Substitutions in an antibody Fv against ribosome hibernation promoting factor

The starting design was an antibody Fv modelled against ribosome hibernation promoting factor from Pseudomonadota. All structures and outcomes here were predicted by computer, and none was measured in an assay.

Target sequence: MKINITGHHLEITNGINDHIHNKIKKIKGHADYILEVKVILSVDNITHNAEANIHLPKTTLHAKCSSNDMYKSIDLLINKLDKQIIKHKEKMTDHHPLDNPKRADFSNEN

Starting design: VH: QVQLVQSGAEVKKPGASVKVSCKAFGYTFTDYAMHWVRQAPGQGLEWVGWIYIGNGNTNYAQKFQGRVTMTRDTSISTAYMELSRLRSDDTAVYYCARGDLFEKSLDIWGQGTMVTVSS VL: DIQMTQSPSSVSASVGDRVTIACRASESIDKRLNWYQQRPGKAPQLLIYAASYLGSGVPSRFSGSGSGTDFTLTINSLQPEDFATYYCQQSESDPFTFGGGTKLEIK

Structure prediction before any mutation:
């Protein structure tokens, strides 16, 4: 699994990098078939945005979360992606291929 | 090589204004915030406010609201703090400090500018 | 505003000693706490960010810990150049606020 972390015109610190890697371990423990996680971080005034794509063999999961603190925004993001991964994993084991997770915009979900 | 170089000491009378400059070297100026922090003689540190260099947005401590203006000129990598209606208790060393946008830590500091307000 | 309280206000110690400095926030700031060193006549310098991460070029004898409201800066094997005033600062919310400082004197 490849992990790419970028800041939009921002340099990623050791504190942020470690936080993301530690939180992604939870997702990796649920699904070892993940190909890549791309995380993009940005700050607009006091709003800290954390956005990610998780690339799976046949689909991509997406989420974006915002708060007044980047560590909190990352926590919200990882929790949201974890829920999507669990849902995707359940559909794979249920043998009902018509139940594809929709690639709906889940931005602004807690 | 990363450094912040501030303008020289100022002596002002009550009611005047002062504008302190802070020139950045050795990093991408627009990727950071610039904070201003002051220290009265023999006292601790007091946060004045910040400016996001990339977009020019500012946030000031309430005590300075209406008296302080922070600006920047990205063409010469320079931030400014102007404080108006000076009074004797504004006498302090004024520091600019580079702010990391993620950690909100002040990782590079200017040498300080002494502003003395006396009648 | 979030108030930051440092203790002690001053401490005397010998070269080689281990020194701890405490910082307490008036409400939870999670790990949004930074430590600065200010040598006499000099600008402050970043020591610790996010409660426990060393700033660039900071010697490993410095360490930070804590979360929530209670934080500690530790200096292992005190050196003569560590004579300074130390400030904690919260970055959880504006206005950023500093502790009152701890002056470390070398015996």
């Amino acid at each position: 699994m490849k992990i790419n972390i970028t800041g939009h015109h921002l340099e990623i610190t050791n504190g942020i990098n470690d936080h993301i890697h530690n939180k992604i371990k939870k997702i990796k423990g649920h699904a070892d078939y993940i190909l890549e996680v791309k995380v993009i971080l940005s700050v607009d005034n006091i709003t800290h945005n954390a956005e990610a794509n998780i690339h799976l063999p046949k689909t991509t999961l997406h989420a974006k979360c915002s708060s007044n603190d980047m560590y909190k925004s990352i926590d919200l993001l990882i929790n949201k992606l974890d829920k999507q991964i669990i849902k995707h994993k359940e559909k794979m084991t249920d043998h009902h291929p018509l139940d594809n997770p929709k690639r709906a915009d889940f931005s602004n979900e807690n | 090589q990363v450094q912040l170089v501030q303008s020289g000491a100022e002596v002002k009378k009550p009611g005047a204004s002062v504008k302190v400059s802070c020139k950045a070297f050795g990093y991408t100026f627009t990727d950071y915030a610039m904070h201003w922090v002051r220290q009265a003689p023999g006292q601790g540190l007091e946060w004045v406010g910040w400016i996001y260099i990339g977009n020019g947005n500012t946030n000031y401590a309430q005590k300075f609201q209406g008296r302080v203006t922070m600006t920047r000129d990205t063409s010469i990598s320079t931030a400014y703090m102007e404080l108006s209606r000076l009074r004797s208790d504004d006498t302090a060393v004024y520091y600019c400090a580079r702010g990391d946008l993620f950690e909100k830590s002040l990782d590079i500091w200017g040498q300080g500018t002494m502003v003395t307000v006396s009648s | 505003d979030i108030q930051m309280t440092q203790s002690p206000s001053s401490v005397s110690a010998s070269v080689g000693d281990r020194v701890t400095i405490a910082c307490r926030a008036s409400e939870s700031i999670d790990k949004r706490l930074n430590w600065y060193q200010q040598r006499p006549g000099k600008a402050p310098q970043l020591l610790i960010y996010a409660a426990s991460y060393l700033g660039s070029g900071v010697p490993s004898r410095f360490s930070g810990s804590g979360s929530g409201t209670d934080f500690t800066l530790t200096i292992n094997s005190l050196q003569p150049e560590d004579f300074a005033t130390y400030y904690c600062q919260q970055s959880e919310s504006d206005p950023f606020t500093f502790g009152g400082g701890t002056k470390l004197e070398i015996k």

Numbering runs sequentially along each chain. Antibody residues are marked heavy or light, and all others belong to the target.

CDR-H3 lay at the centre of the interface. Heavy L101 rested on target L10 and V43, while heavy F102 sat among L10, E11, I12, I16, L41, V43 and M70. Heavy E103 hydrogen-bonded to T13, Y71 and the I16 backbone, and heavy K104 to the N68 backbone. In CDR-H2, heavy W50 touched I46 and heavy Y52 touched N45. Light R32 formed a salt bridge with D69, close to the similarly acidic light E92, and light Y49 and light Y53 met the helix carrying N14, G15 and D18.

Each design was made from, and compared with, the best one so far, called the parent sequence.

1. Heavy D31I, heavy Y52L, heavy L101Y and light Y49L together were expected to hurt binding greatly. The parent residues had touched target H9, L10, G15, V43 and N45, but the variant could not be placed reliably. Lost tyrosine contacts or crowding at heavy 101 might have been responsible, though no single substitution could be blamed.

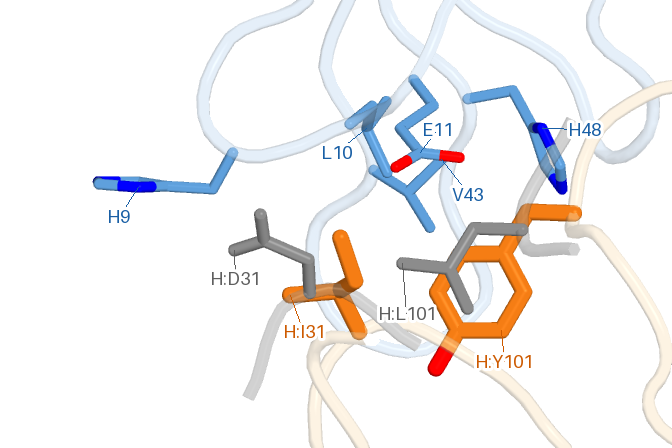
Heavy L101Y and heavy D31I, with old side chains gray, new ones orange, and target H9, L10, E11, V43 and H48 blue. Here and below, any dashes link polar atoms that lie close in one sampled model; the text counts only contacts that most of the models share.

2. Light D94F, in CDR-L3, was expected to help. The aspartate had made no stable contact, whereas phenylalanine lay against target I46, probably giving that hydrophobic loop residue a suitable cover. Elsewhere, heavy K104 gained a salt bridge with D69, heavy N57 met N45, and light Y49 met T13. This design became the parent sequence.

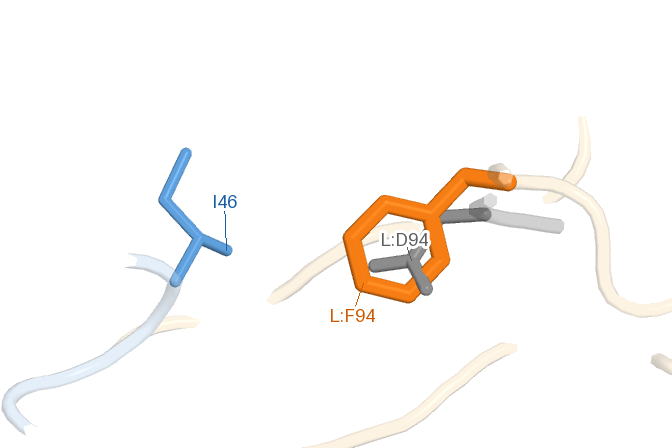
Light D94F beside target I46.

3. Heavy K104Y was expected to hurt. The CDR-H3 lysine had paired with target D69 and hydrogen-bonded to the N68 backbone, while the uncharged tyrosine only grazed H48. Heavy Y52 also lost its hold on D44 and N45. The position appeared to need a positive charge, and lysine was kept.

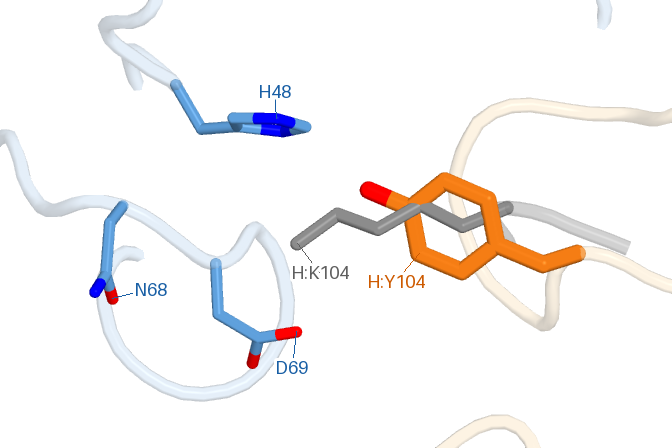
Heavy K104Y with target H48, N68 and D69.

4. In CDR-H2, heavy Y52A was expected to hurt. Tyrosine had lain along target D44 and N45 and hydrogen-bonded to the V43 backbone. Alanine, lacking both ring and hydroxyl, made no lasting contact, and a new hydrogen bond from heavy N57 to N45 apparently did not compensate.

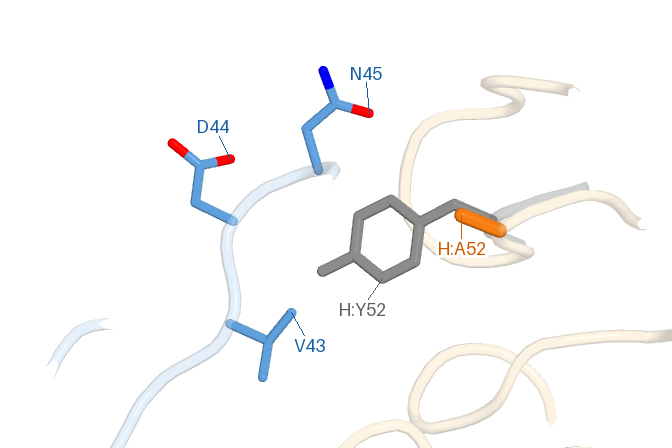
Heavy Y52A near target V43, D44 and N45.

5. Light R32Q, in CDR-L1, was expected to hurt severely. Arginine had combined a salt bridge to target D69 with packing against Y71. Glutamine can form hydrogen bonds but is shorter and neutral, so it probably could not fill both roles. Its own contacts remained uncertain because the variant had no dependable pose.

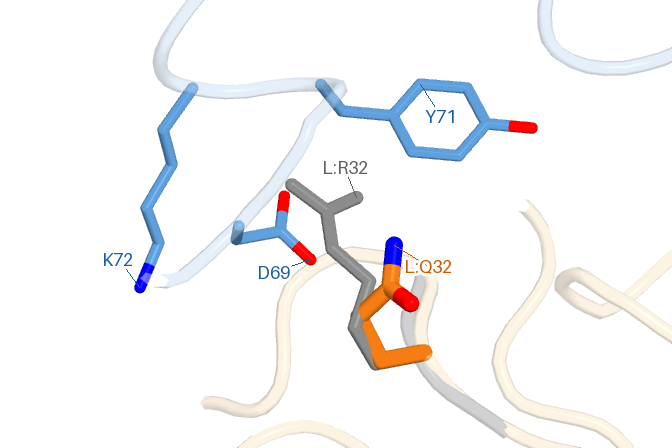
Light R32Q laid onto the parent pose, with target D69, Y71 and K72.

6. The combination of heavy L101N, heavy F102Y, light Y49H and light E92D was expected to hurt greatly, and its placement was unresolved. The heavy substitutions added polar groups where the parent met the hydrophobic patch around L10 and V43. The light ones shortened residues that had bonded to the N14 and G15 backbone and paired with K72, respectively. Any of these changes could have contributed.

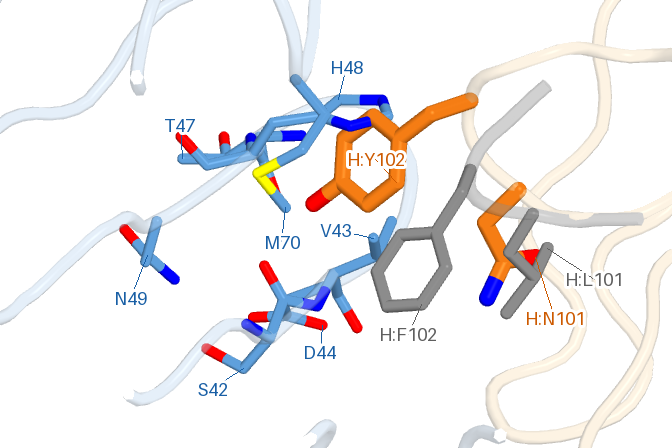
Heavy F102Y and heavy L101N laid onto the parent pose, with target residues including V43, H48 and M70.

7. Heavy D31Y, in CDR-H1, was expected to hurt. Aspartate had touched target H9, and tyrosine reached L10 as well. However, heavy Y52 lost its V43 backbone bond and its D44 contact, while heavy N57 traded packing on N45 for a hydrogen bond. The larger ring may have gained local contact at the expense of CDR-H2.

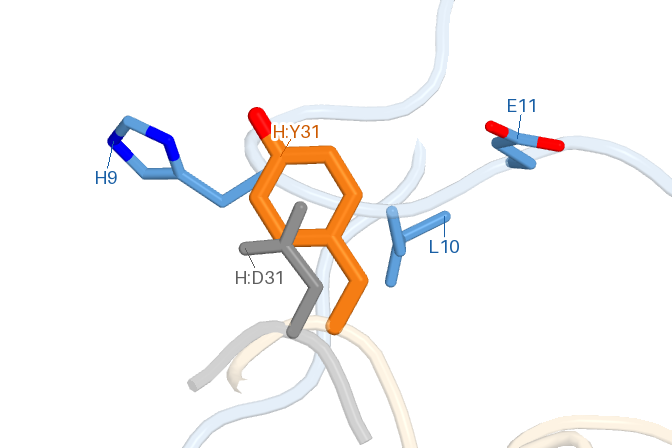
Heavy D31Y beside target H9, L10 and E11.

8. Light R32N was expected to hurt badly. No reliable complex emerged to show what replaced the arginine contacts with D69 and Y71. Asparagine, like glutamine, is a neutral amide, and their shared result suggested that this site needed the charge or reach of arginine, or both.

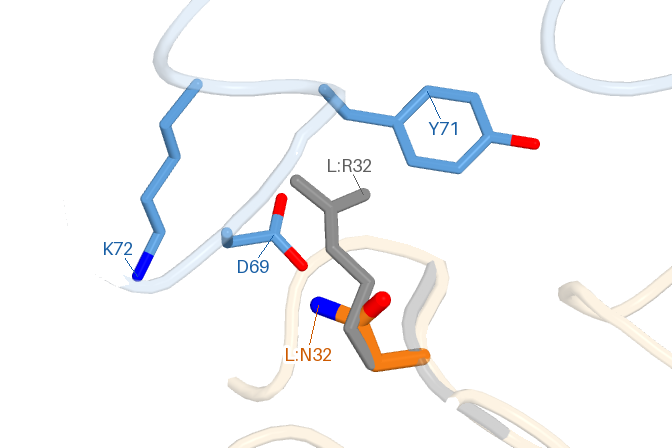
Light R32N overlaid on the parent pose, near target D69, Y71 and K72.

9. Heavy K104T was expected to hurt greatly, and the antibody's position became uncertain. Short, neutral threonine could not reproduce the salt bridge to D69 and was unlikely to reach the N68 backbone. As with tyrosine here, the result argued for a long, positively charged side chain.

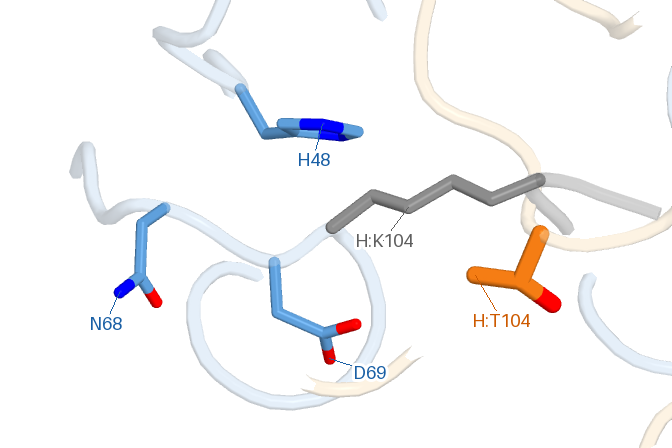
Heavy K104T laid onto the parent pose, with target H48, N68 and D69.

10. Heavy N57T, in CDR-H2, was expected to make little difference. Threonine preserved the packing against target N45 and added a hydrogen bond to it, while heavy D31 lost contact with H9. Either small polar residue seemed acceptable, and the parent sequence kept asparagine.

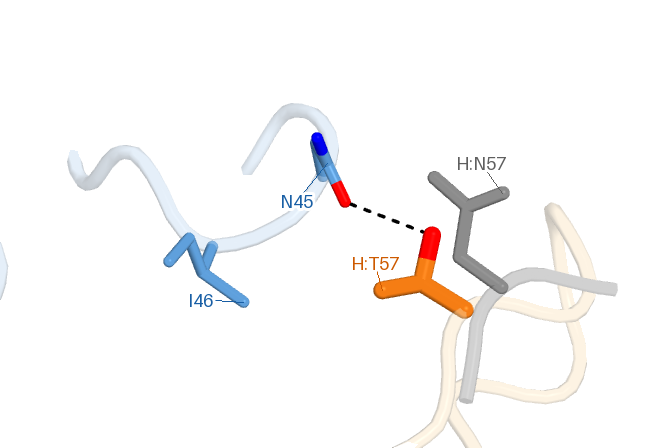
Heavy N57T near target N45 and I46.

11. In CDR-H3, heavy E103K was expected to hurt severely. Glutamate had nestled against target T13 and Y71 and hydrogen-bonded to both. Lysine reversed the charge and replaced a hydrogen-bond acceptor with a donor, which probably broke this arrangement, although the variant's pose was too uncertain to confirm it.

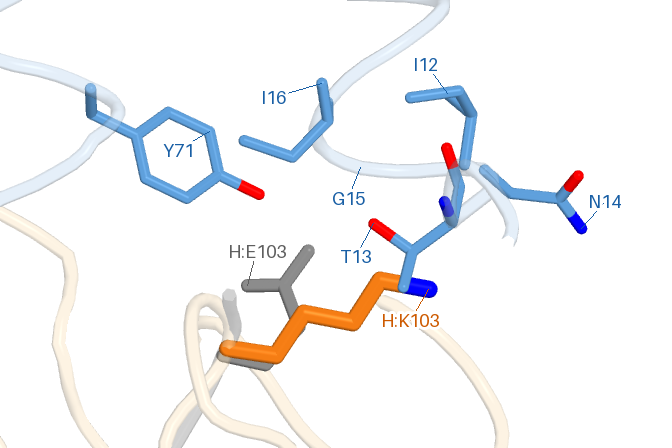
Heavy E103K overlaid on the parent pose, with target I12 through I16 and Y71.

12. Made together, heavy D31T, heavy Y52H, light Y49G and light Y53K were expected to hurt greatly. They altered the heavy contacts with H9 and the V43 to N45 segment, along with the light contacts between T13 and D18. No trustworthy pose resulted. Removing tyrosines from both flanks was a plausible cause, but the individual effects could not be separated.

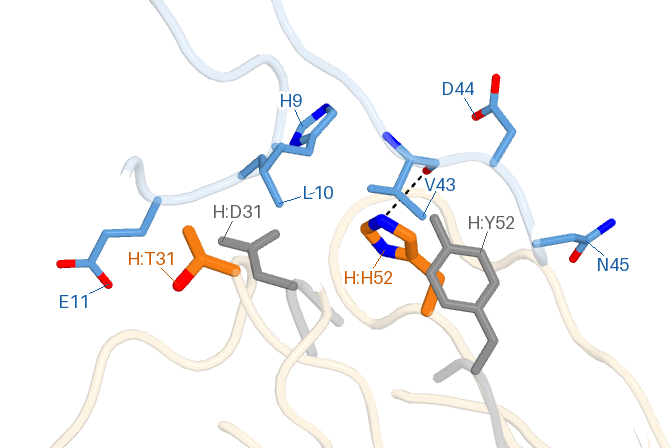
Heavy Y52H and heavy D31T with target H9 through E11 and V43 through N45.

13. Heavy D31S, heavy L101V, light R32T and light Y53S were jointly expected to hurt badly. Smaller side chains replaced those that had met H9, the L10 and V43 patch, D69 and Y71, and the helix around G15. The new contacts could not be assigned. Losing light R32 may have sufficed, given designs 5 and 8, but threonine was not tested alone.

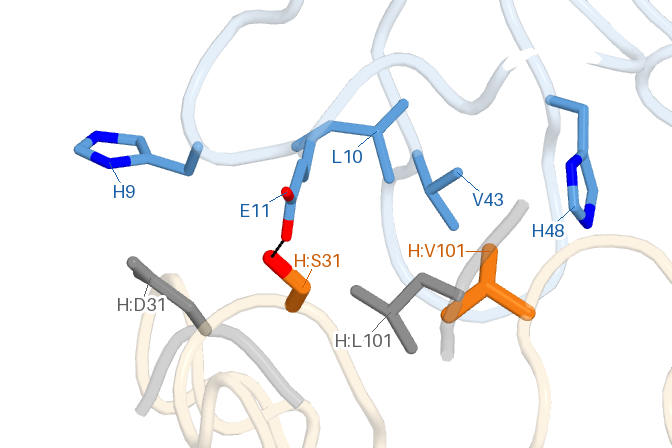
Heavy L101V and heavy D31S with target H9, L10, E11, V43 and H48.

14. Light Y49S, a framework substitution, was expected to hurt greatly. Tyrosine had leaned on target T13 and hydrogen-bonded to the backbone of N14 and G15, whereas the serine variant found no settled pose. Serine retained a hydroxyl, but without the ring it probably could neither reach that backbone nor cover T13.

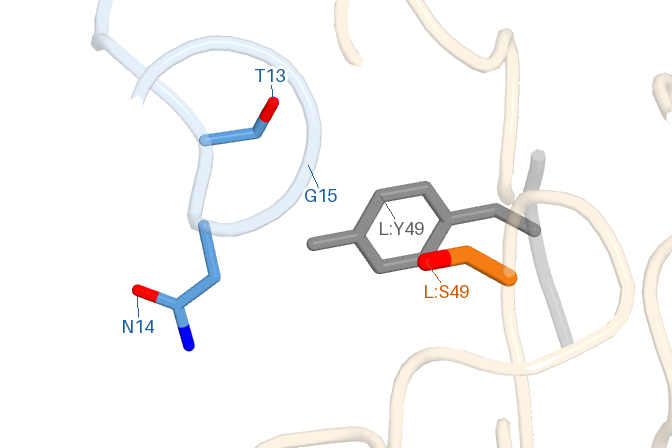
Light Y49S beside target T13, N14 and G15.

15. Light Y53H, in CDR-L2, was expected to hurt. Histidine kept the contacts with target N14 and G15 and the hydrogen bond to D18, but no longer packed against D18. Light Y49 also lost T13, and heavy D31 lost H9. Coverage by the larger ring seemed to matter even when the hydrogen bond survived.

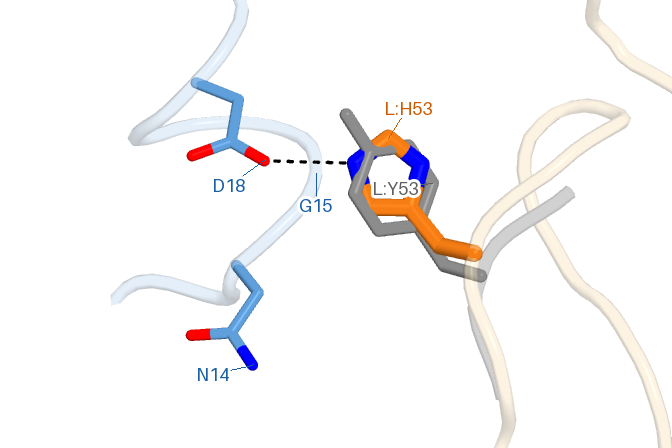
Light Y53H with target N14, G15 and D18.

16. Heavy E103Y was expected to hurt severely, and the complex could not be modelled with confidence. A bulky, neutral ring was probably a poor replacement for the carboxylate that had bonded to T13 and Y71. Together with the lysine result, this pointed to a specific preference for glutamate.

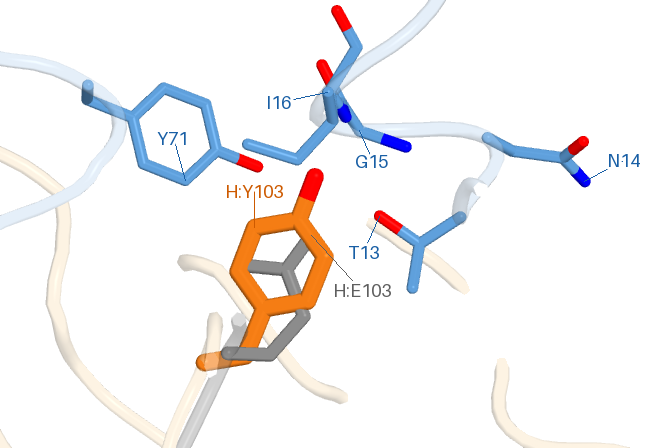
Heavy E103Y laid onto the parent pose, with target T13 through I16 and Y71.

17. Heavy F102L, in CDR-H3, was expected to help greatly. Leucine retained contact with target L10, I12, I16 and M70 but gave up L41 and V43, and neighbouring heavy E103 gained a hydrogen bond to the I16 backbone. The smaller hydrophobic residue may have let the loop settle more comfortably. This design, which also carried light D94F, became the parent sequence.

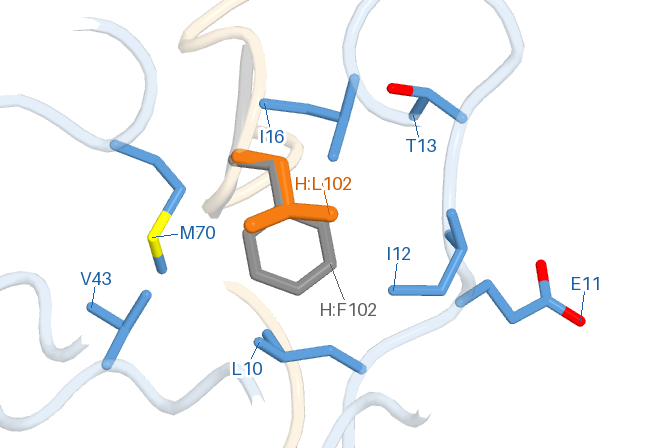
Heavy F102L among target residues including L10, I12, I16, V43 and M70.

18. Heavy Y32H, heavy G54R, heavy D100N and light Y53F together were expected to help. Heavy R54 reached target H9, where glycine had made no stable contact. Light F53 still covered N14, G15 and D18 but lacked the hydroxyl that had bonded to D18. Heavy H32 lost a faint contact with E11, and heavy N100 only brushed T13, as aspartate had. Elsewhere, heavy Y52 gained a bond to the N45 backbone, and heavy K104 lost its bond to N68. The gain could not be assigned to any one substitution, and all four were carried forward.

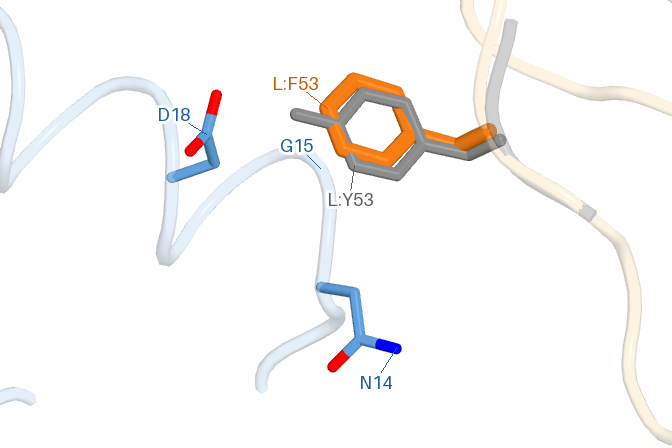
Light Y53F beside target N14, G15 and D18.

Design 18 was the best overall, with a confidently modelled interface and predicted binding far better than that of the start. It carried heavy Y32H, heavy G54R, heavy D100N, heavy F102L, light Y53F and light D94F.

Final design: VH: QVQLVQSGAEVKKPGASVKVSCKAFGYTFTDHAMHWVRQAPGQGLEWVGWIYIRNGNTNYAQKFQGRVTMTRDTSISTAYMELSRLRSDDTAVYYCARGNLLEKSLDIWGQGTMVTVSS VL: DIQMTQSPSSVSASVGDRVTIACRASESIDKRLNWYQQRPGKAPQLLIYAASFLGSGVPSRFSGSGSGTDFTLTINSLQPEDFATYYCQQSESFPFTFGGGTKLEIK

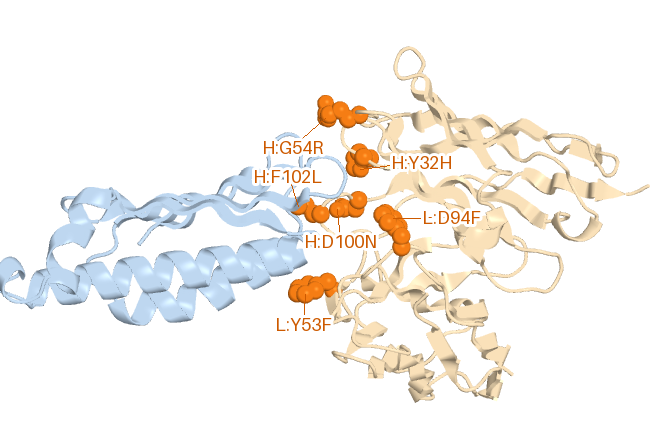
The whole final complex, with the target pale blue, the antibody pale orange, and side chains that differ from the start as orange spheres.

Against this target, the predictions favored a hydrophobic centre bordered by well-matched polar groups. Leucines at heavy 101 and 102 covered L10, I12, I16, V43 and M70, with leucine much preferred to phenylalanine at heavy 102. Glutamate at heavy 103 suited T13 and Y71, and long, positive side chains at heavy 104 and light 32 suited D69.

On the flanks, the predictions favored aromatic rings: tyrosine at heavy 52 and light 49 to reach the target backbone, phenylalanine at light 94 against I46, and tyrosine or phenylalanine at light 53 along the helix. Heavy 57 accepted asparagine or threonine, while arginine at heavy 54 was supported only as part of a group. The changes to avoid were neutralizing or reversing the central charges, shrinking the flanking rings, and placing tyrosine at heavy 31, where a local gain came with losses elsewhere.